Designing an antibody Fv against ribosomal protein uL23

The target is large ribosomal subunit protein uL23 from the Bacteroidota/Chlorobiota group.

Target sequence (residues written without a prefix): MKTILKKPVITEKATAMNENGVYVFIVDKKATKAEIKTAVEKMYEDQGAKVAKVRTAIIFGKPKFRYLKTAITKGHTSTYKKAFVQLVEGSTIDIFDTEEA

Starting Fv (heavy chain H: and light chain L:, each numbered sequentially): VH: EVQLQESGPSLVKPSQTLSLTCSVTGDSITSGTWSWIRKFPGNKLEYMGYIAYSGLTGYHPSLKSRISITRDTSKNQYYLQLNSVTTEDTATYYCARHPMDYWGQGTSVTVSS VL: DIVLTQSPATLSVTPGDSVSLSCRASQSLGRNLHWYQQKSHESPRLLIKYITNLMSGIPSRFSGSGSGTDFTLSINSVETEDFGMYFCQQTQNGLRTFGGGTKLEIK

The predicted pose of the binder on its target:
């Protein structure tokens, strides 16, 4: 079973988009726009959520460096997918009422 | 189970800063959205603001010049500071986990000379 | 700002009566309207989410209804433990406004 929606993005930039009916989520990297729409409408069904369109972006992992006594080691932050979910006019969701599971 | 407990002074003088602590057990404050609410004499409720799992805060517009909500994740506590208080800030203060199904017991604060 | 107007301000009833408490919003809320109970010396308690969804542990005599701007909390056969304050709350926008409350008291 595939978990489509991982968590809402709650940052100043993301929450500013809520004023225009756009909600930002971290989603499974392989999730399609259709799967994301269905998942959002199902997760927020009690709130009456209806999705007009979905945009996605891949956020690539960034290098990070760690300094040890004998070496510098290199790694990456995780690559993840953001979804920008536009609801139909008049439809809103309370992302703070998102249950983990 | 999640439990919240408010603590702080019960009496504050006008123009001072009200500082309250919410201690949380049974869940990490980095896994939800946590809020402060107050009830005035006369039984009116006011949502004051929140701190989300990301550390992002949001405040009621009527308070935004005076309010600060912060946290210490190592202590699993979050805090309310309300500056320049007046007698109109006399209220019972509650902390709560959003979606507001877990509330603290409340702490009564009187602002008086 | 979304204003919630609750009526009546006070409702005096005898246990066993059925009552309805009104909450009216200054603009449409979709489904983002919730009901709380607060008894004397207690913290508020969430009764109903999203107009109609009864929270676990809340007696079935409580129910919610309404849409758009007009919402109702109904208590079928009030019991003595039901007396106290009742508040509606909107979460349509980030302000999370509460109504002014209705006091349910014994006649």

Every structure and change in binding described here is a computer prediction, not an observation.

1. Would H:A52S likely compromise the binder's hold on the target? Yes, the predicted hold weakens. The alanine in CDR-H2 only grazes I10 and F96, and with serine the model cannot place the binder reliably. A hydroxyl may be unwelcome beside these two hydrophobic side chains.

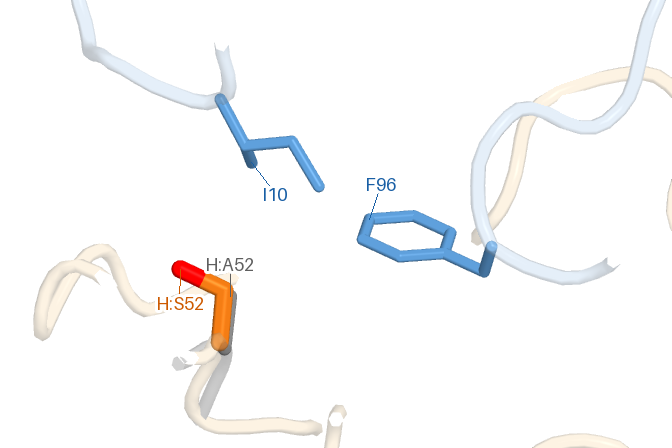
H:A52S beside I10 and F96, with the old side chain gray, the new one orange and target residues blue. Here and below, any dashes link polar atoms that lie close in one sampled model; a bond that most other predictions lack is treated as absent in the text.

2. Does H:Y53I leave affinity intact? No, predicted affinity drops. This CDR-H2 tyrosine lies against I10 and hydrogen-bonds to the P8 backbone. Isoleucine leaves the binding geometry uncertain, perhaps because it keeps the hydrophobic character but cannot make that bond.

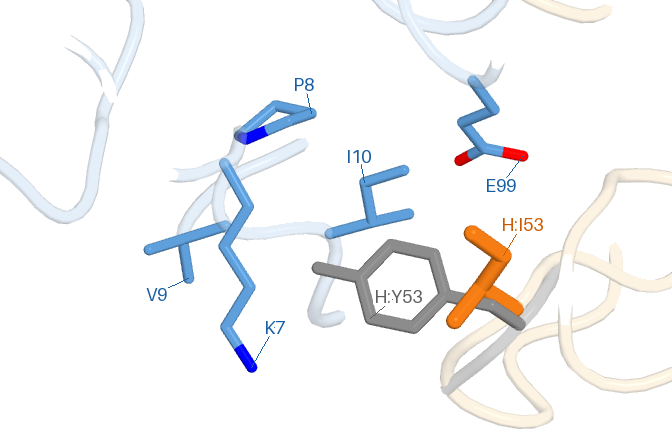
H:Y53I with K7, P8, V9, I10 and E99.

3. How does the H:Y50I variant stack up against the current lead, still the starting design? Roughly level in predicted binding. Isoleucine rests against F96 as the CDR-H2 tyrosine does, and H:A52 settles more closely on that ring. A nonpolar contact seems sufficient here, but with no gain the tyrosine stays.

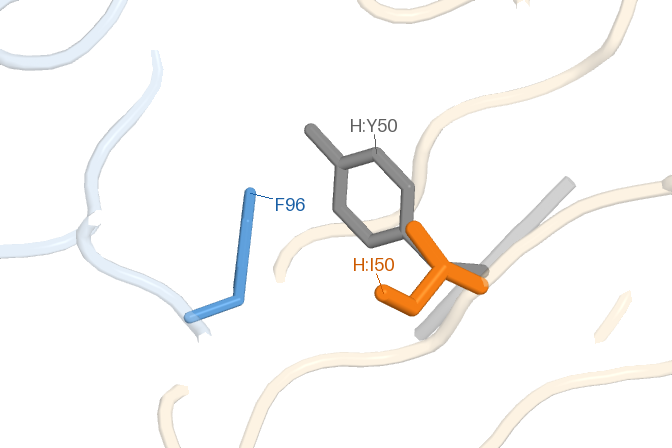
H:Y50I with F96.

4. Would H:S54Y likely loosen the binder's grip? Yes, the predicted loss is large. The CDR-H2 serine hydrogen-bonds to the I10 backbone, and no dependable arrangement emerges with tyrosine. A site so near the target's main chain probably has little room for a ring.

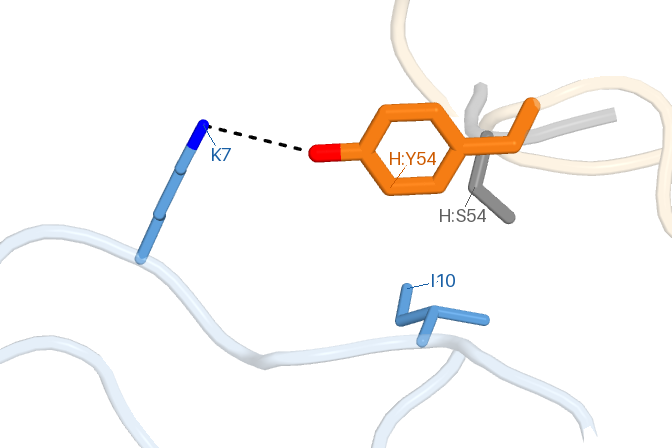
H:S54Y with K7 and I10.

5. Does pairing H:P99E with L:Y50K preserve affinity? No, computed affinity falls sharply, and the binder's position becomes unclear. The CDR-H3 proline sits against D97, while the CDR-L2 tyrosine touches D46, Q47 and D97 and hydrogen-bonds to the last two. Glutamate could be repelled by D97, and lysine, despite its complementary charge, lacks the ring's broad surface. Either swap could be responsible.

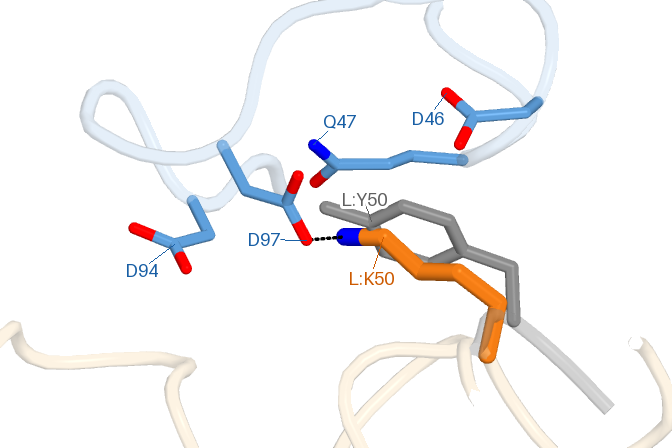
L:Y50K with D46, Q47, D94 and D97.

6. Where does H:Y53R stand against the current lead? Behind it in predicted binding, with no trustworthy placement on the target. Arginine can donate hydrogen bonds, yet like isoleucine it falls short. The tyrosine's shape may be what lets it meet I10 and the P8 backbone at once.

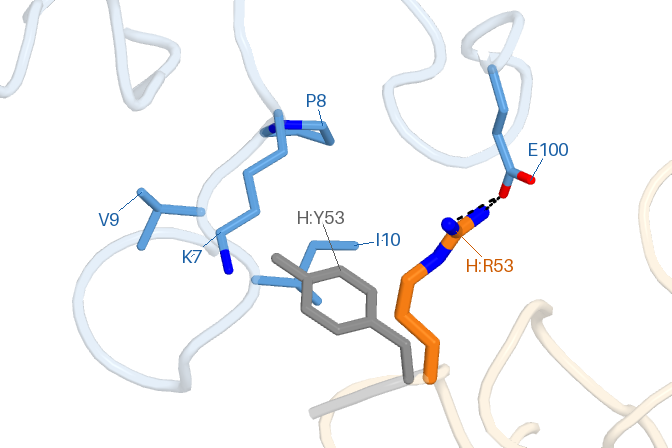
H:Y53R with K7, P8, V9, I10 and E100.

7. Would H:A52V together with L:K49L likely compromise the hold? Yes, severely, in a prediction that leaves the binding mode unresolved. Valine adds bulk where alanine just brushes I10 and F96, and leucine cannot form the framework lysine's salt bridge to D97. Crowding and the lost charge are both plausible causes, and this variant cannot separate them.

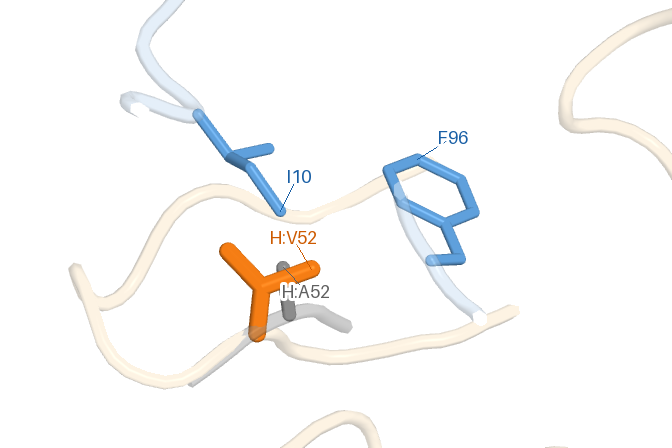
H:A52V with I10 and F96.

8. Does L:G30Q leave affinity unchanged? No, predicted affinity increases. The CDR-L1 glycine makes no lasting contact with the target, whereas glutamine hydrogen-bonds to the backbone of G90 and T92. Its length and amide tip seem well suited to reaching this loop. The variant becomes the current lead.

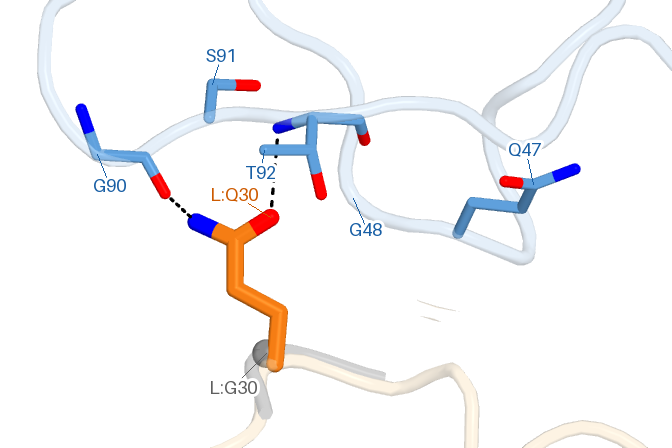
L:G30Q with Q47, G48, G90, S91 and T92.

9. How does a variant with H:L56Y and L:N53Y compare with the current lead? It trails in predicted binding. In CDR-H2, tyrosine keeps the leucine's contacts with I10, T11 and E12 and adds T15. In CDR-L2, the other tyrosine merely leans on D46, where asparagine makes a hydrogen bond. Losing that bond may outweigh the wider coverage, though neither swap is tested alone.

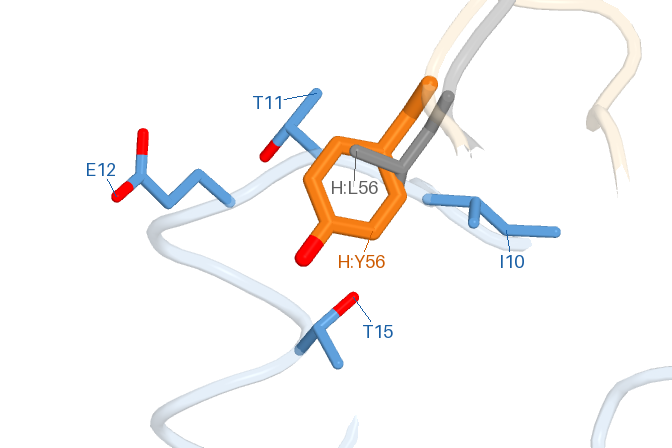
H:L56Y with I10, T11, E12 and T15.

10. Would H:L56E likely weaken the hold? Yes, the modelled hold slackens. Glutamate still touches I10 and E12 but loses the leucine's contact with T11. A negative charge is probably a poor neighbor for both the nonpolar I10 and the acidic E12.

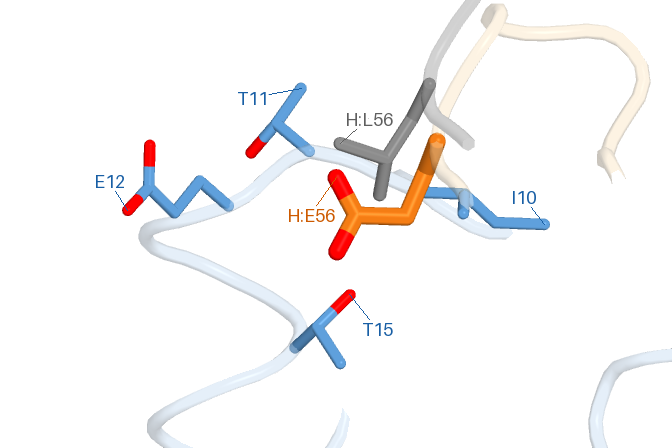
H:L56E with I10, T11, E12 and T15.

11. Does H:T33I leave affinity where it is? No, predicted affinity rises substantially. The CDR-H1 threonine touches only F96, while isoleucine spans I10 and F96. Elsewhere, L:T91 comes up against D94 and L:R96 against F96. Trading a hydroxyl for more hydrocarbon seems to fill out this hydrophobic patch, and the swap joins L:G30Q in the current lead.

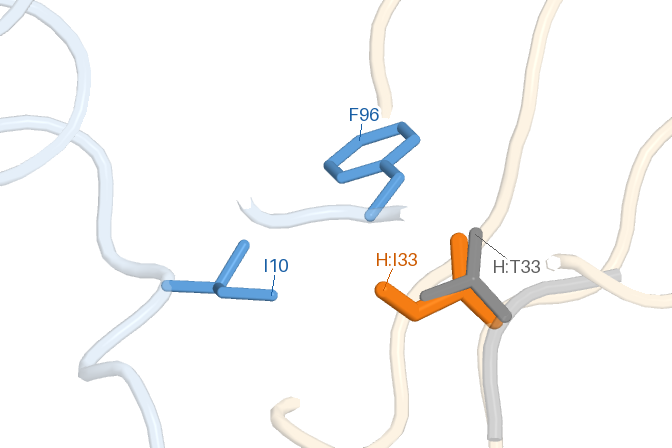
H:T33I with I10 and F96.

12. How does H:L56F combined with L:N93D measure up to the current lead? It comes out ahead in predicted binding. Phenylalanine covers I10, T11 and E12 as leucine does and extends to T15, while position L:93 in CDR-L3 has no steady contact before or after. H:Y53 picks up K7, although L:N32 loses a hydrogen bond to Q47 and L:T91 leaves D94. The ring's wider reach is a plausible explanation, but the swaps are not isolated. Both enter the current lead.

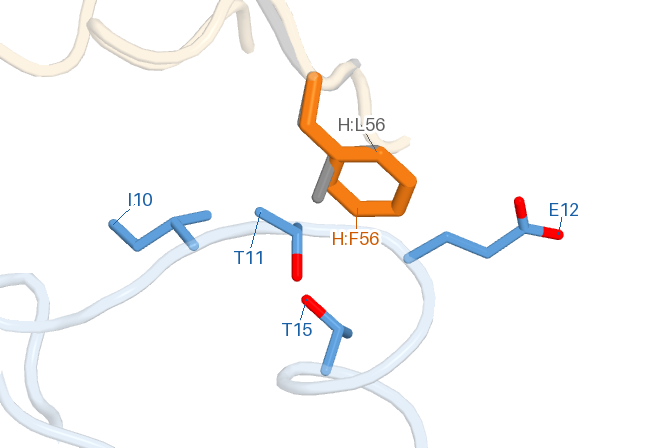
H:L56F with I10, T11, E12 and T15.

13. Would H:P99W likely compromise the hold? Yes, the model expects a steep loss and cannot settle on how the partners meet. Tryptophan may be too large for the proline's place against D97, or CDR-H3 may depend on proline's restricted backbone.

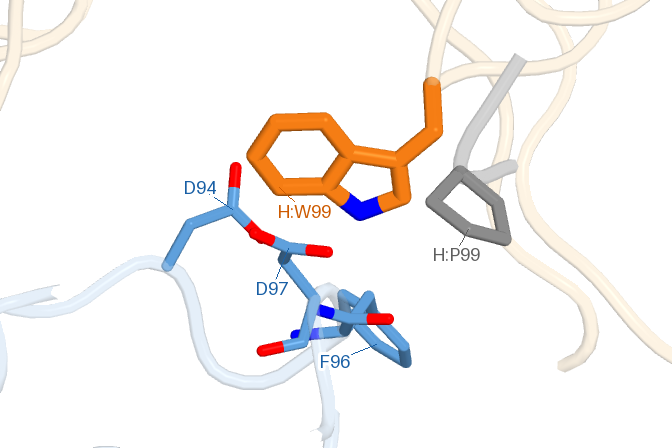
H:P99W with D94, F96 and D97.

14. Does H:P99A keep affinity intact? No, predicted affinity plunges, again without a reliable structure. Since a small side chain also fares badly, bulk cannot be the whole explanation. The proline ring probably shapes the loop as well as fitting against D97.

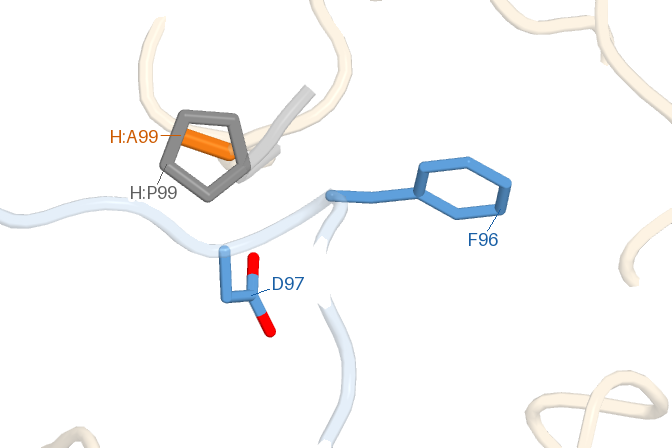
H:P99A with F96 and D97.

15. How does L:R31F stack up against the current lead? Far behind in predicted binding, with the binder's placement in doubt. The CDR-L1 arginine hydrogen-bonds to the D46 backbone and lies along Q47. Phenylalanine has neither a donor group nor a positive charge, which likely makes it a poor match for this acidic stretch of helix.

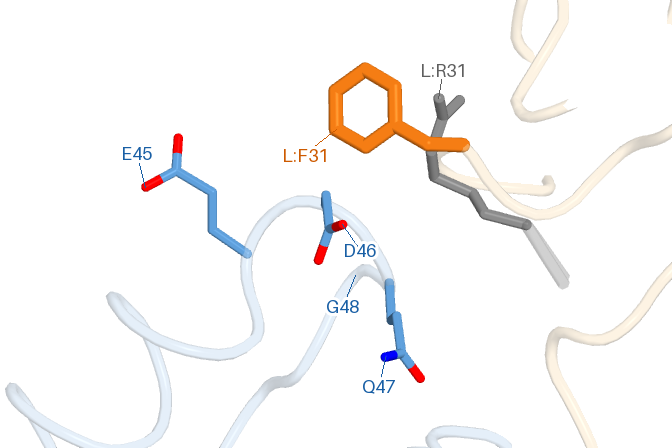
L:R31F with E45, D46, Q47 and G48.

16. Would H:Y50F with H:Y53R likely loosen the grip? Yes, the predicted grip is much weaker. Phenylalanine retains the contact with F96, but arginine gives up K7, I10 and the P8 backbone bond for a salt bridge with E100. L:T91 also gains a hydrogen bond to D94. H:Y53R is the likelier cause, since it lowers predicted binding on its own in the starting design, though H:Y50F may contribute.

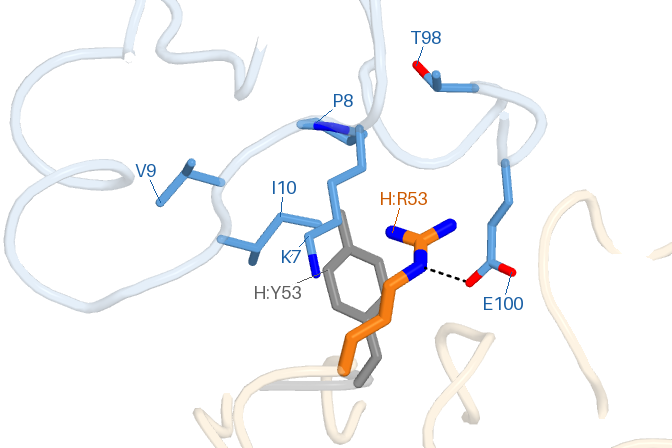
H:Y53R with K7, P8, V9, I10, T98 and E100.

17. Does H:P99H preserve affinity? No, computed affinity drops heavily. Histidine keeps the contact with D97, touches F96 and hydrogen-bonds to its backbone, and L:N32 gains a bond to T92. However, H:I33 loses I10, H:Y53 loses K7 and L:R96 loses F96. The local gains appear to cost the wider fit, consistent with proline holding the loop in a useful shape.

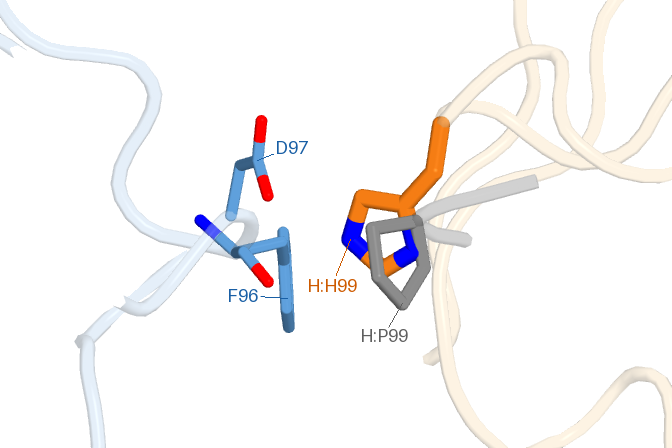
H:P99H with F96 and D97.

The best design overall is variant 12, carrying H:T33I, H:L56F, L:G30Q and L:N93D. It is predicted to bind far better than the start, with a confidently modelled interface.

Final sequence: VH: EVQLQESGPSLVKPSQTLSLTCSVTGDSITSGIWSWIRKFPGNKLEYMGYIAYSGFTGYHPSLKSRISITRDTSKNQYYLQLNSVTTEDTATYYCARHPMDYWGQGTSVTVSS VL: DIVLTQSPATLSVTPGDSVSLSCRASQSLQRNLHWYQQKSHESPRLLIKYITNLMSGIPSRFSGSGSGTDFTLSINSVETEDFGMYFCQQTQDGLRTFGGGTKLEIK

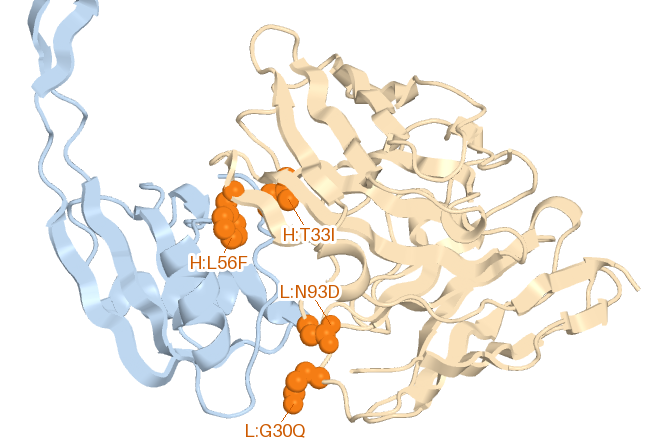
The final complex, with the target pale blue, the binder pale orange and side chains that differ from the start as orange spheres.

What does this target want from a binder? The predictions favor nonpolar cover for I10 and F96, above all isoleucine at H:33, supported by alanine at H:52, tyrosine or isoleucine at H:50, and H:H98. At H:56 they lean toward an uncharged, hydrophobic side chain along I10 to T15, although phenylalanine's benefit appears only alongside L:N93D.

They also favor hydrogen bonds to the target's backbone: tyrosine at H:53 for P8, a small serine at H:54 for I10, glutamine at L:30 for G90 and arginine at L:31 for D46. On the acidic side, the best model keeps salt bridges from L:K49 to D97 and L:R96 to D94, hydrogen bonds from L:Y50 and L:N53, and proline at H:99 against D97.

The predictions argue against replacing H:P99 or H:Y53, and against a hydroxyl at H:52, a bulky ring at H:54, an acid at H:56 or a nonpolar ring at L:31. They also discourage gaining a salt bridge or hydrogen bond at the expense of the fit around I10 and F96.